# Nanobody changes against a Brucella phage connector protein

The target is the phage gp6-like head-tail connector protein from Brucella.

Target sequence: MAVDLDRLKRHLRIEFDDEDTELEGYLAAAQGSALRYMNRDAVPAGAEAEVDAAILLIAGDLHENRERQSTVELFENRSARWLLDPYRLLRV

Starting nanobody (numbering runs sequentially along each chain): QVQLVESGGGLVQAGGSLRLSCAASGFTLSDYLVAWFRRAPGKEREFVAAIIVRGGDTFYTDSVKGRFTISRDHAKNTVSLQMNSLRPEDTAVYYCAAVPLKNDESVPPAYWGQGTRVTVSA

Backbone model:
Amino acid sequence: MAVDLDRLKRHLRIEFDDEDTELEGYLAAAQGSALRYMNRDAVPAGAEAEVDAAILLIAGDLHENRERQSTVELFENRSARWLLDPYRLLRV
Amino acid sequence: QVQLVESGGGLVQAGGSLRLSCAASGFTLSDYLVAWFRRAPGKEREFVAAIIVRGGDTFYTDSVKGRFTISRDHAKNTVSLQMNSLRPEDTAVYYCAAVPLKNDESVPPAYWGQGTRVTVSA
């Protein structure tokens, strides 16, 4: 995964280290969400750039939604789903 | 009226350069991911590059890394694709798409341009 803490912090415009542990948790959760959405164990060959973009977007949403007190679906970002849809394996 | 319009395509010799532009009217790209795709004759559409416009983070498919650069201009409400060291296999119709960063059911899932043709001769 080429999306690291520094890229996420730039995406969110965070300049301090206070939230680093939480932000790394969001990246891990975002990677897991992307794989579950695609129904895959690993990023498909050739999809790395699109999946990395989706991971960044999902992690950003998790951070923005961190203060909500409602049931949160793992993944509602339309841009991220749009990027991942070509790689999605549907179950029968 | 909401539109994405591509420009900058044309005929170029291998090793040459072209700069494609994707201009939005009727909406602001700063809240969008903008991506370039291409479709060569007889092939499926292929991801080329993307930019998250507000923060400027970029993503490239491996075959264009080091040769193509995606960039944004907030004032002009455009995204550009600078294509250097062009090869015949880059020949395709290039499309830009804008996808909202946030869920917003009042807008379509994506806006698409009509495409601009790039032909790279040997």

All structures and binding effects here are computed, not measured.

## CDR2 and CDR3 against the target helices

F59I+V99E makes the starting design far less likely to bind, by the model. Originally, Phe59 in the binder's CDR2 rests against target Arg7, Ala49, Asp52, Ala53 and Leu56. Val99 in CDR3 meets target Ser79 and Trp82, its backbone hydrogen-bonding to Ser79. The candidate has no reliable placement. Losing the ring or putting a charge beside the tryptophan could each be responsible.

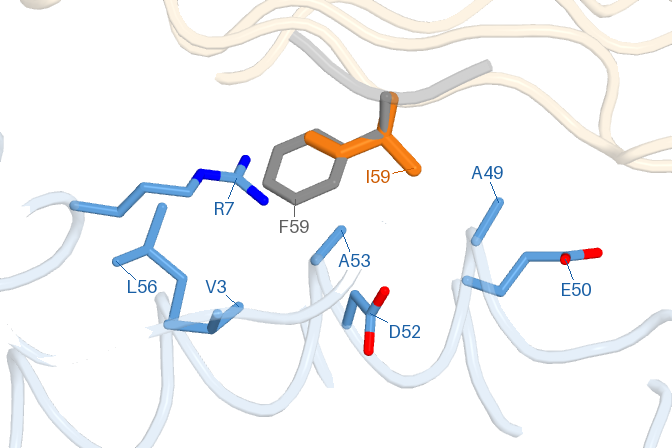
F59I near target Arg7, Ala53 and Leu56, with the old side chain gray, the new one orange and target residues blue. Here and below, any dashes link polar atoms that lie close in one sampled model; the description keeps to bonds found in a majority of the models.

R54I is expected to make little difference. The binder's Arg54, in CDR2, lies against target Arg13, bringing like charges together. Isoleucine removes that repulsion but only grazes Arg13, so the effects may cancel. The starting design remains the current lead.

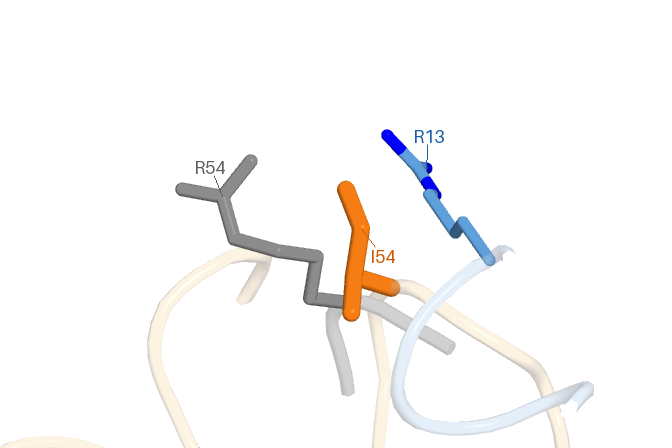
R54I beside target Arg13.

## CDR1 and CDR2 near target Leu57

L33W is expected to hurt. Leu33, in the binder's CDR1, only brushes target Ala53, Leu57 and Leu83, and with tryptophan the model cannot place the nanobody with confidence. Such light contact need not mean there is room for a large ring.

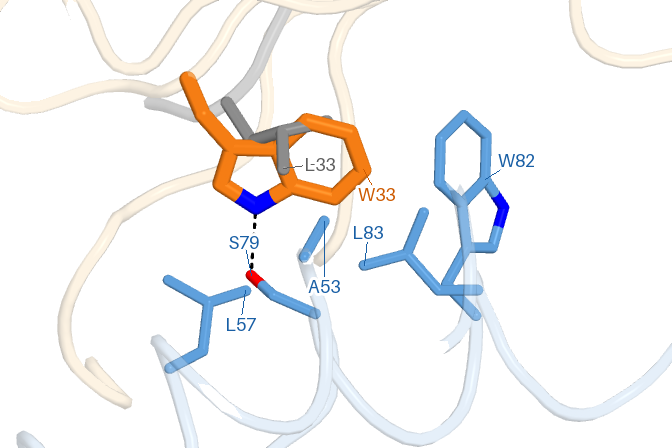
L33W with target Ala53, Leu57, Trp82 and Leu83.

With I52W, the model finds binding less likely. The binder's Ile52, in CDR2, already sits against target His11, Leu56 and Leu57. The candidate's placement is uncertain, possibly because tryptophan crowds this spot.

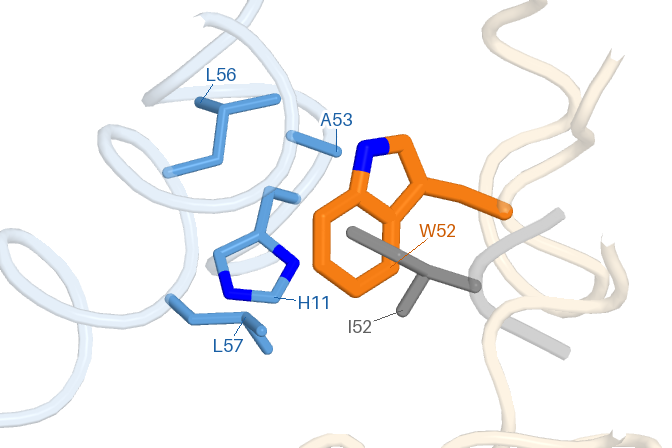
I52W among target His11, Leu56 and Leu57.

## Around target Leu56 and Ser79

F59M+V99I leaves predicted binding about the same. The binder's Met59 keeps contact with target Ala49 and Ala53 but loses Arg7, Asp52 and Leu56. Its Ile99 still meets target Ser79 and Trp82 and adds Leu83, while losing the backbone hydrogen bond. These hydrophobic replacements seem tolerated together, but are not kept.

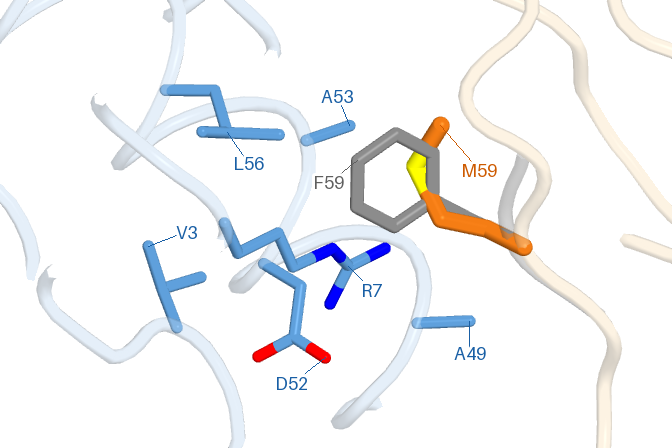
F59M facing target Ala49, Ala53 and Leu56.

F59R+N103S is expected to hurt greatly. In the current lead, Phe59 covers the patch around target Ala53, and CDR3 Asn103 touches target Glu76 and hydrogen-bonds to its backbone. No dependable complex emerges for the candidate. Arginine may be unwelcome near target Arg7, though the two changes cannot be separated.

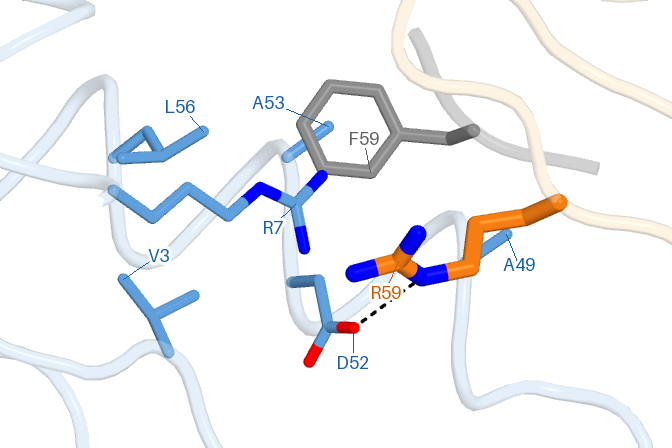
F59R near target Arg7, Asp52 and Ala53.

I52V is expected to help, and this candidate becomes the current lead. One carbon shorter than isoleucine, the binder's Val52 only skims target His11 and Leu56 and no longer reaches Leu57. Elsewhere, binder Phe37 gains contact with target Glu50, and binder Pro109 with target Trp82. Taken with I52W, this suggests that less bulk here lets the rest of the interface settle closer.

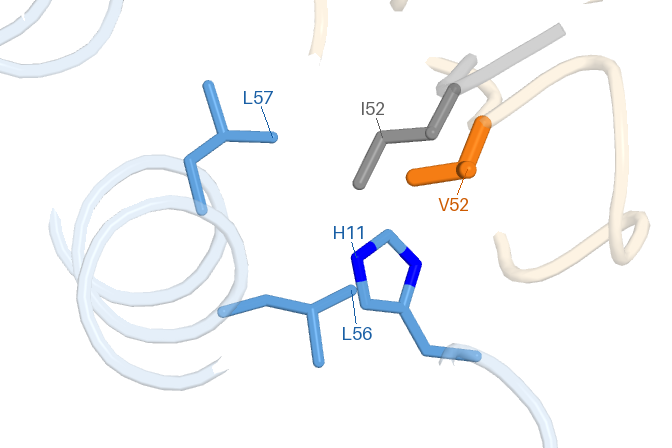
I52V beside target His11, Leu56 and Leu57.

## CDR1 and CDR2 near target Arg13 and Ala53

By the model, L33N+R54K is far less likely to bind than the current lead. Beforehand, binder Leu33 lightly touches target Ala53 and Leu57, while binder Arg54 lies against target Arg13 and hydrogen-bonds to the backbone of His11. The new arrangement is too uncertain for contacts to show which change matters.

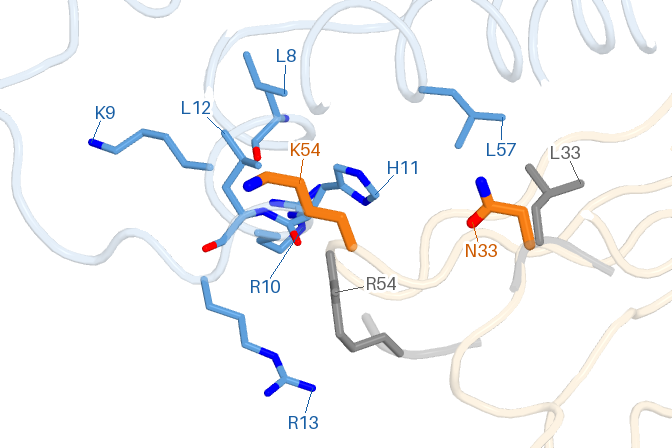
L33N+R54K laid onto the earlier design's pose, near target His11, Arg13 and Leu57.

F59N is expected to hurt badly. The binder's ring spans target Arg7, Asp52, Ala53 and Leu56, and with asparagine the model finds no convincing fit. A small polar amide probably cannot replace that broad nonpolar surface.

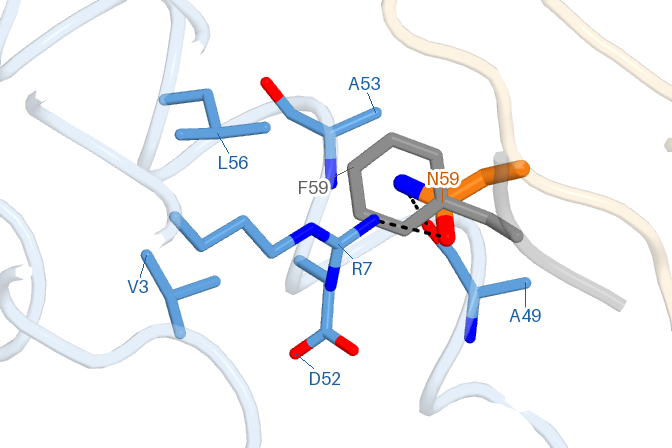
F59N with target Arg7, Asp52, Ala53 and Leu56.

## Target arginines and Trp82

V107D is expected neither to help nor to hurt, and is not kept. This CDR3 position hydrogen-bonds to target Arg78 through its backbone, which either residue can do. Binder Glu105 gains a backbone bond to the same arginine, but the new aspartate forms no salt bridge with it.

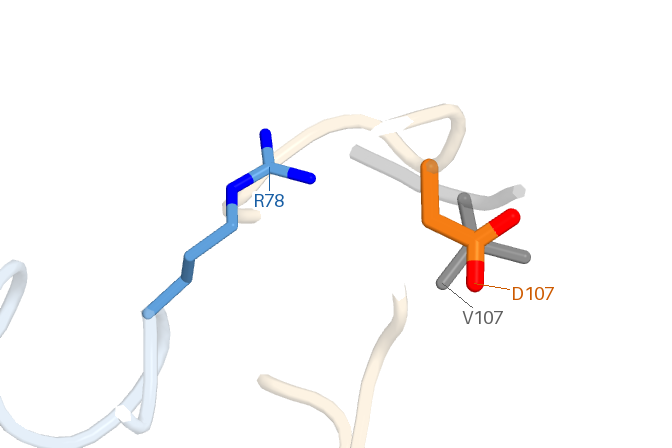
V107D next to target Arg78.

R54K alone is about as likely to bind as the current lead, by the model. Lysine keeps the contact with target Arg13 and loses the hydrogen bond to the backbone of target His11. The change is not kept, but it points to L33N as the main cause of the earlier pair's drop.

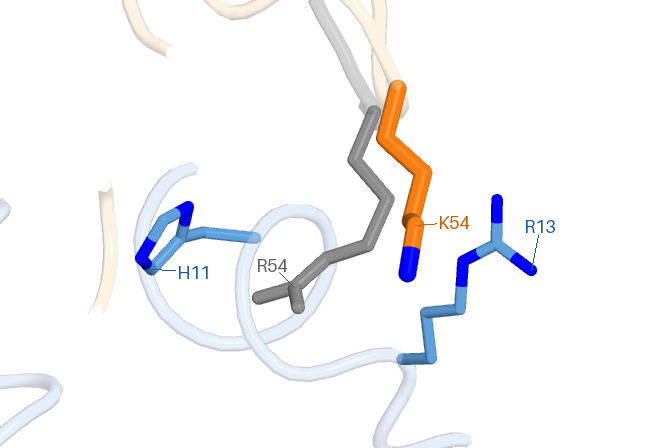
R54K alongside target His11 and Arg13.

V107S+A110P makes binding more likely in the model, and both CDR3 changes join I52V in the current lead. Ser107 retains the backbone bond to target Arg78, and Pro110 sits against target Trp82 as alanine did. Binder Phe37 loses its contact with target Glu50, while binder Asp104 and Pro109 lose theirs with target Arg78. The contacts do not explain the gain. Proline may stiffen the loop, but neither change is tested alone.

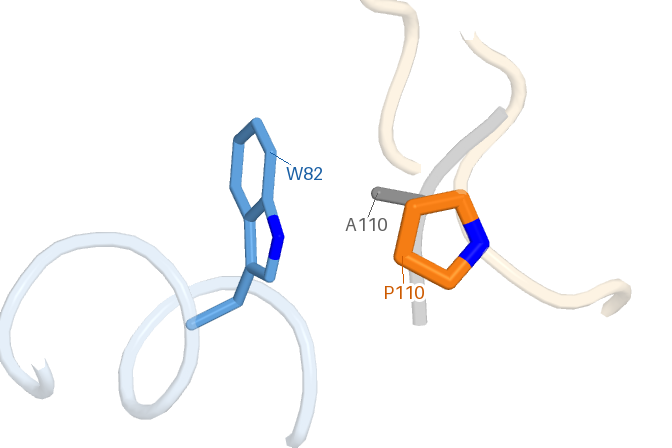
A110P beside target Trp82.

R54K+D57G is expected to hurt. Asp57 in the binder's CDR2 forms a salt bridge with target Arg7, which glycine hardly reaches. Binder Lys54 trades packing against target Arg13 for a backbone hydrogen bond, and binder Phe59 regains contact with Arg7. Since R54K is neutral on the previous lead, the lost salt bridge is the likelier cause.

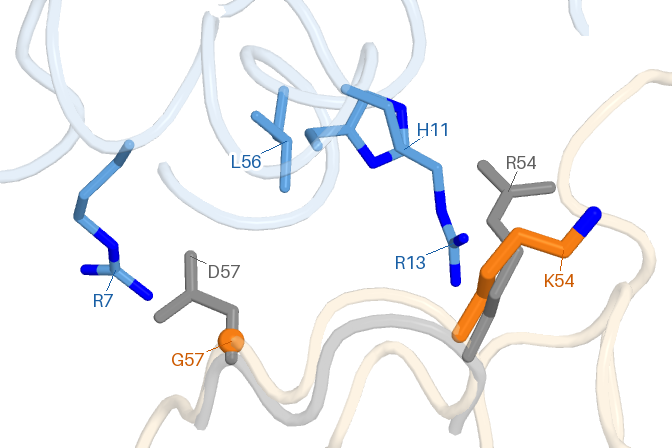
R54K+D57G near target Arg7, His11 and Arg13.

## The surfaces at target Ala53 and Ser79

The model makes F59S+P100H far less likely to bind. In the current lead, Phe59 covers target Asp52, Ala53 and Leu56, and the backbone of CDR3 Pro100 hydrogen-bonds to target Ser79. The candidate cannot be positioned reliably. Losing the ring could be enough, as with F59N, though histidine may contribute.

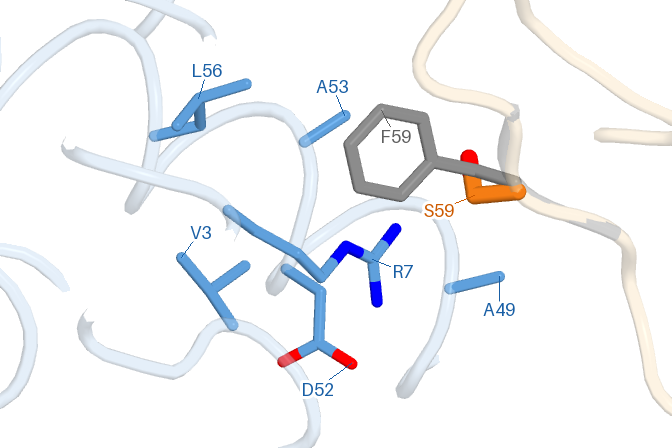
F59S laid onto the earlier design's pose, facing target Asp52, Ala53 and Leu56.

F59D is expected to hurt severely. The binder loses the ring that meets target Asp52, Ala53 and Leu56, and no trustworthy complex results. Aspartate would probably be costly to bury, especially beside the negative charge of Asp52.

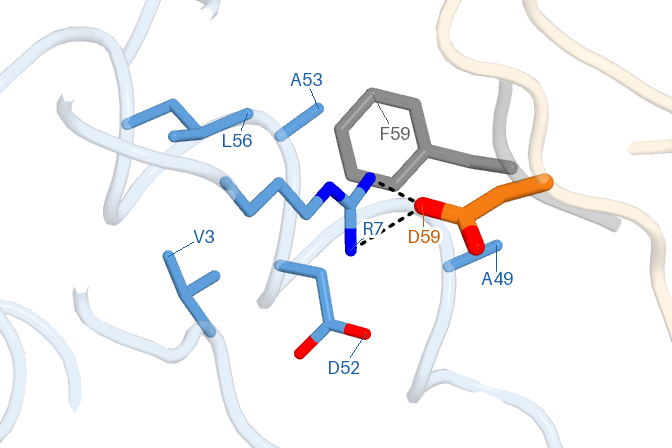
F59D among target Arg7, Asp52, Ala53 and Leu56.

P100Y lowers the modelled likelihood of binding. Tyrosine preserves the backbone bond to target Ser79, and binder Asn103 even gains a hydrogen bond to the backbone of target Arg78. The contacts leave the loss unexplained, but proline's restricted backbone may help shape CDR3.

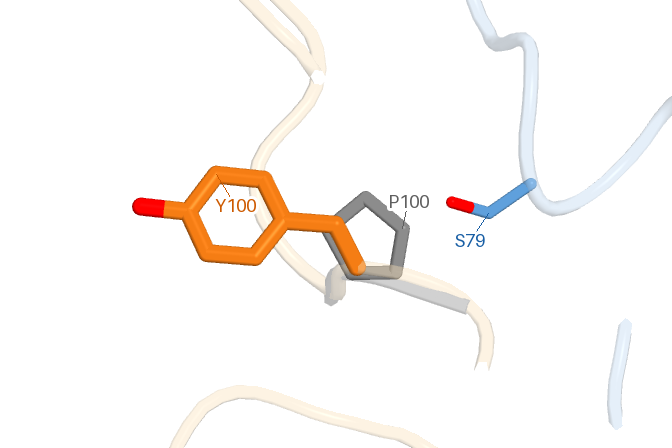
P100Y next to target Ser79.

P100A is expected to hurt. The backbone bond to target Ser79 again survives. With both a small and a large replacement faring worse, the loss of proline's geometry is a more plausible reason than crowding.

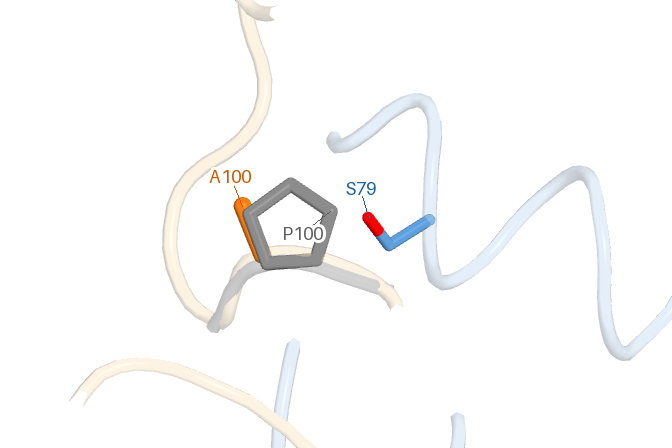
P100A beside target Ser79.

With L33Y, binding is far less likely, by the model. The binder's Leu33 now only grazes target Ala53, yet tyrosine leaves the complex poorly defined. Considering tryptophan and asparagine too, leucine may have the right size and nonpolar character to support neighbouring loops.

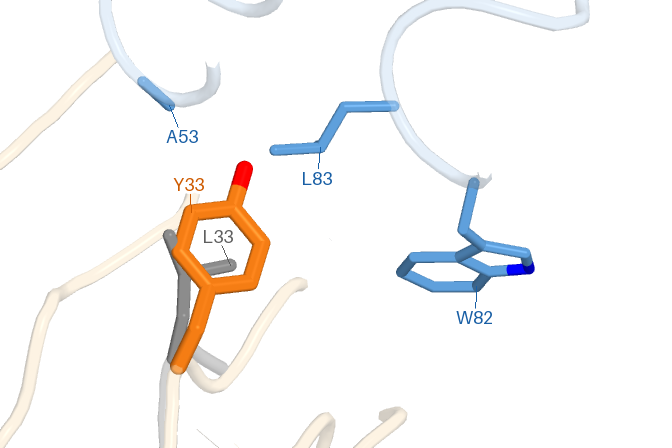
L33Y with target Ala53, Trp82 and Leu83.

V99A is expected to help, and is carried forward. Like valine, the binder's Ala99 lies against target Ser79 and Trp82, while binder Asn103 gains a hydrogen bond to the backbone of target Arg78. The smaller side chain may let CDR3 seat more comfortably. The new bond is unlikely to be the whole explanation, since it also appears with P100Y.

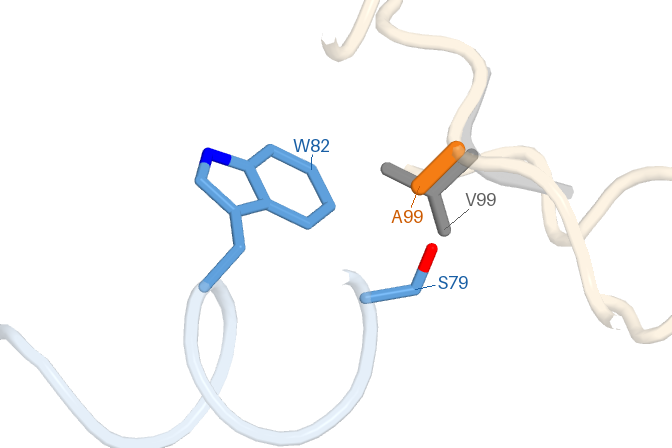
V99A against target Ser79 and Trp82.

## The whole interface

The best design carries I52V+V99A+V107S+A110P. By the model, it is far more likely to bind than the starting nanobody, and its interface is predicted with confidence.

Final sequence: QVQLVESGGGLVQAGGSLRLSCAASGFTLSDYLVAWFRRAPGKEREFVAAIVVRGGDTFYTDSVKGRFTISRDHAKNTVSLQMNSLRPEDTAVYYCAAAPLKNDESSPPPYWGQGTRVTVSA

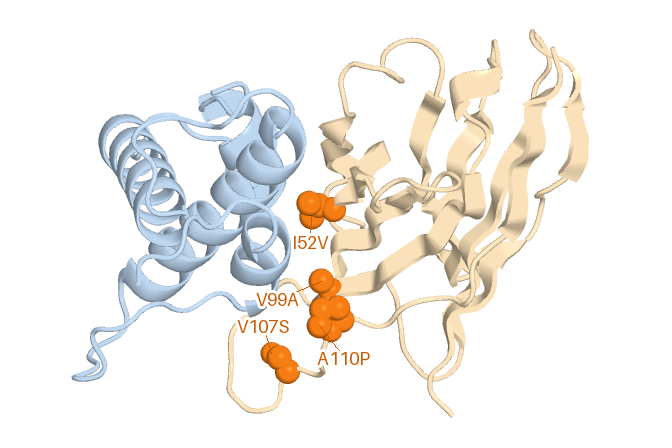
The final complex, with the target pale blue, the binder pale orange and the side chains changed from the start as orange spheres.

The predictions favor a binder that covers two patches with nonpolar side chains. At target Asp52, Ala53 and Leu56, binder position 59 calls for a large hydrophobic residue: phenylalanine serves, and methionine is tolerated alongside V99I. Around target Trp82, the binder brings together framework Phe37 and Trp112 with compact CDR3 residues Ala97, Ala99 and Pro110. Framework Phe47 adds contact with target Ala49 and Glu50.

Polar contacts complete the predicted interface. Binder Asp57 supplies a negative charge for target Arg7, supported by the backbone of Thr58. Binder Pro100, Leu101 and Asn103 hydrogen-bond along target Glu76 to Ser79, with proline preferred at 100. Binder positions 54 and 107 are more permissive.

Elsewhere on the binder, the predictions favor modest size: valine at 52, alanine at 99 and the original leucine at 33. They argue against polar or charged residues at 59, large rings at 33 or 52, replacing Pro100 and, less directly, asparagine at 33 or giving up the Asp57 salt bridge.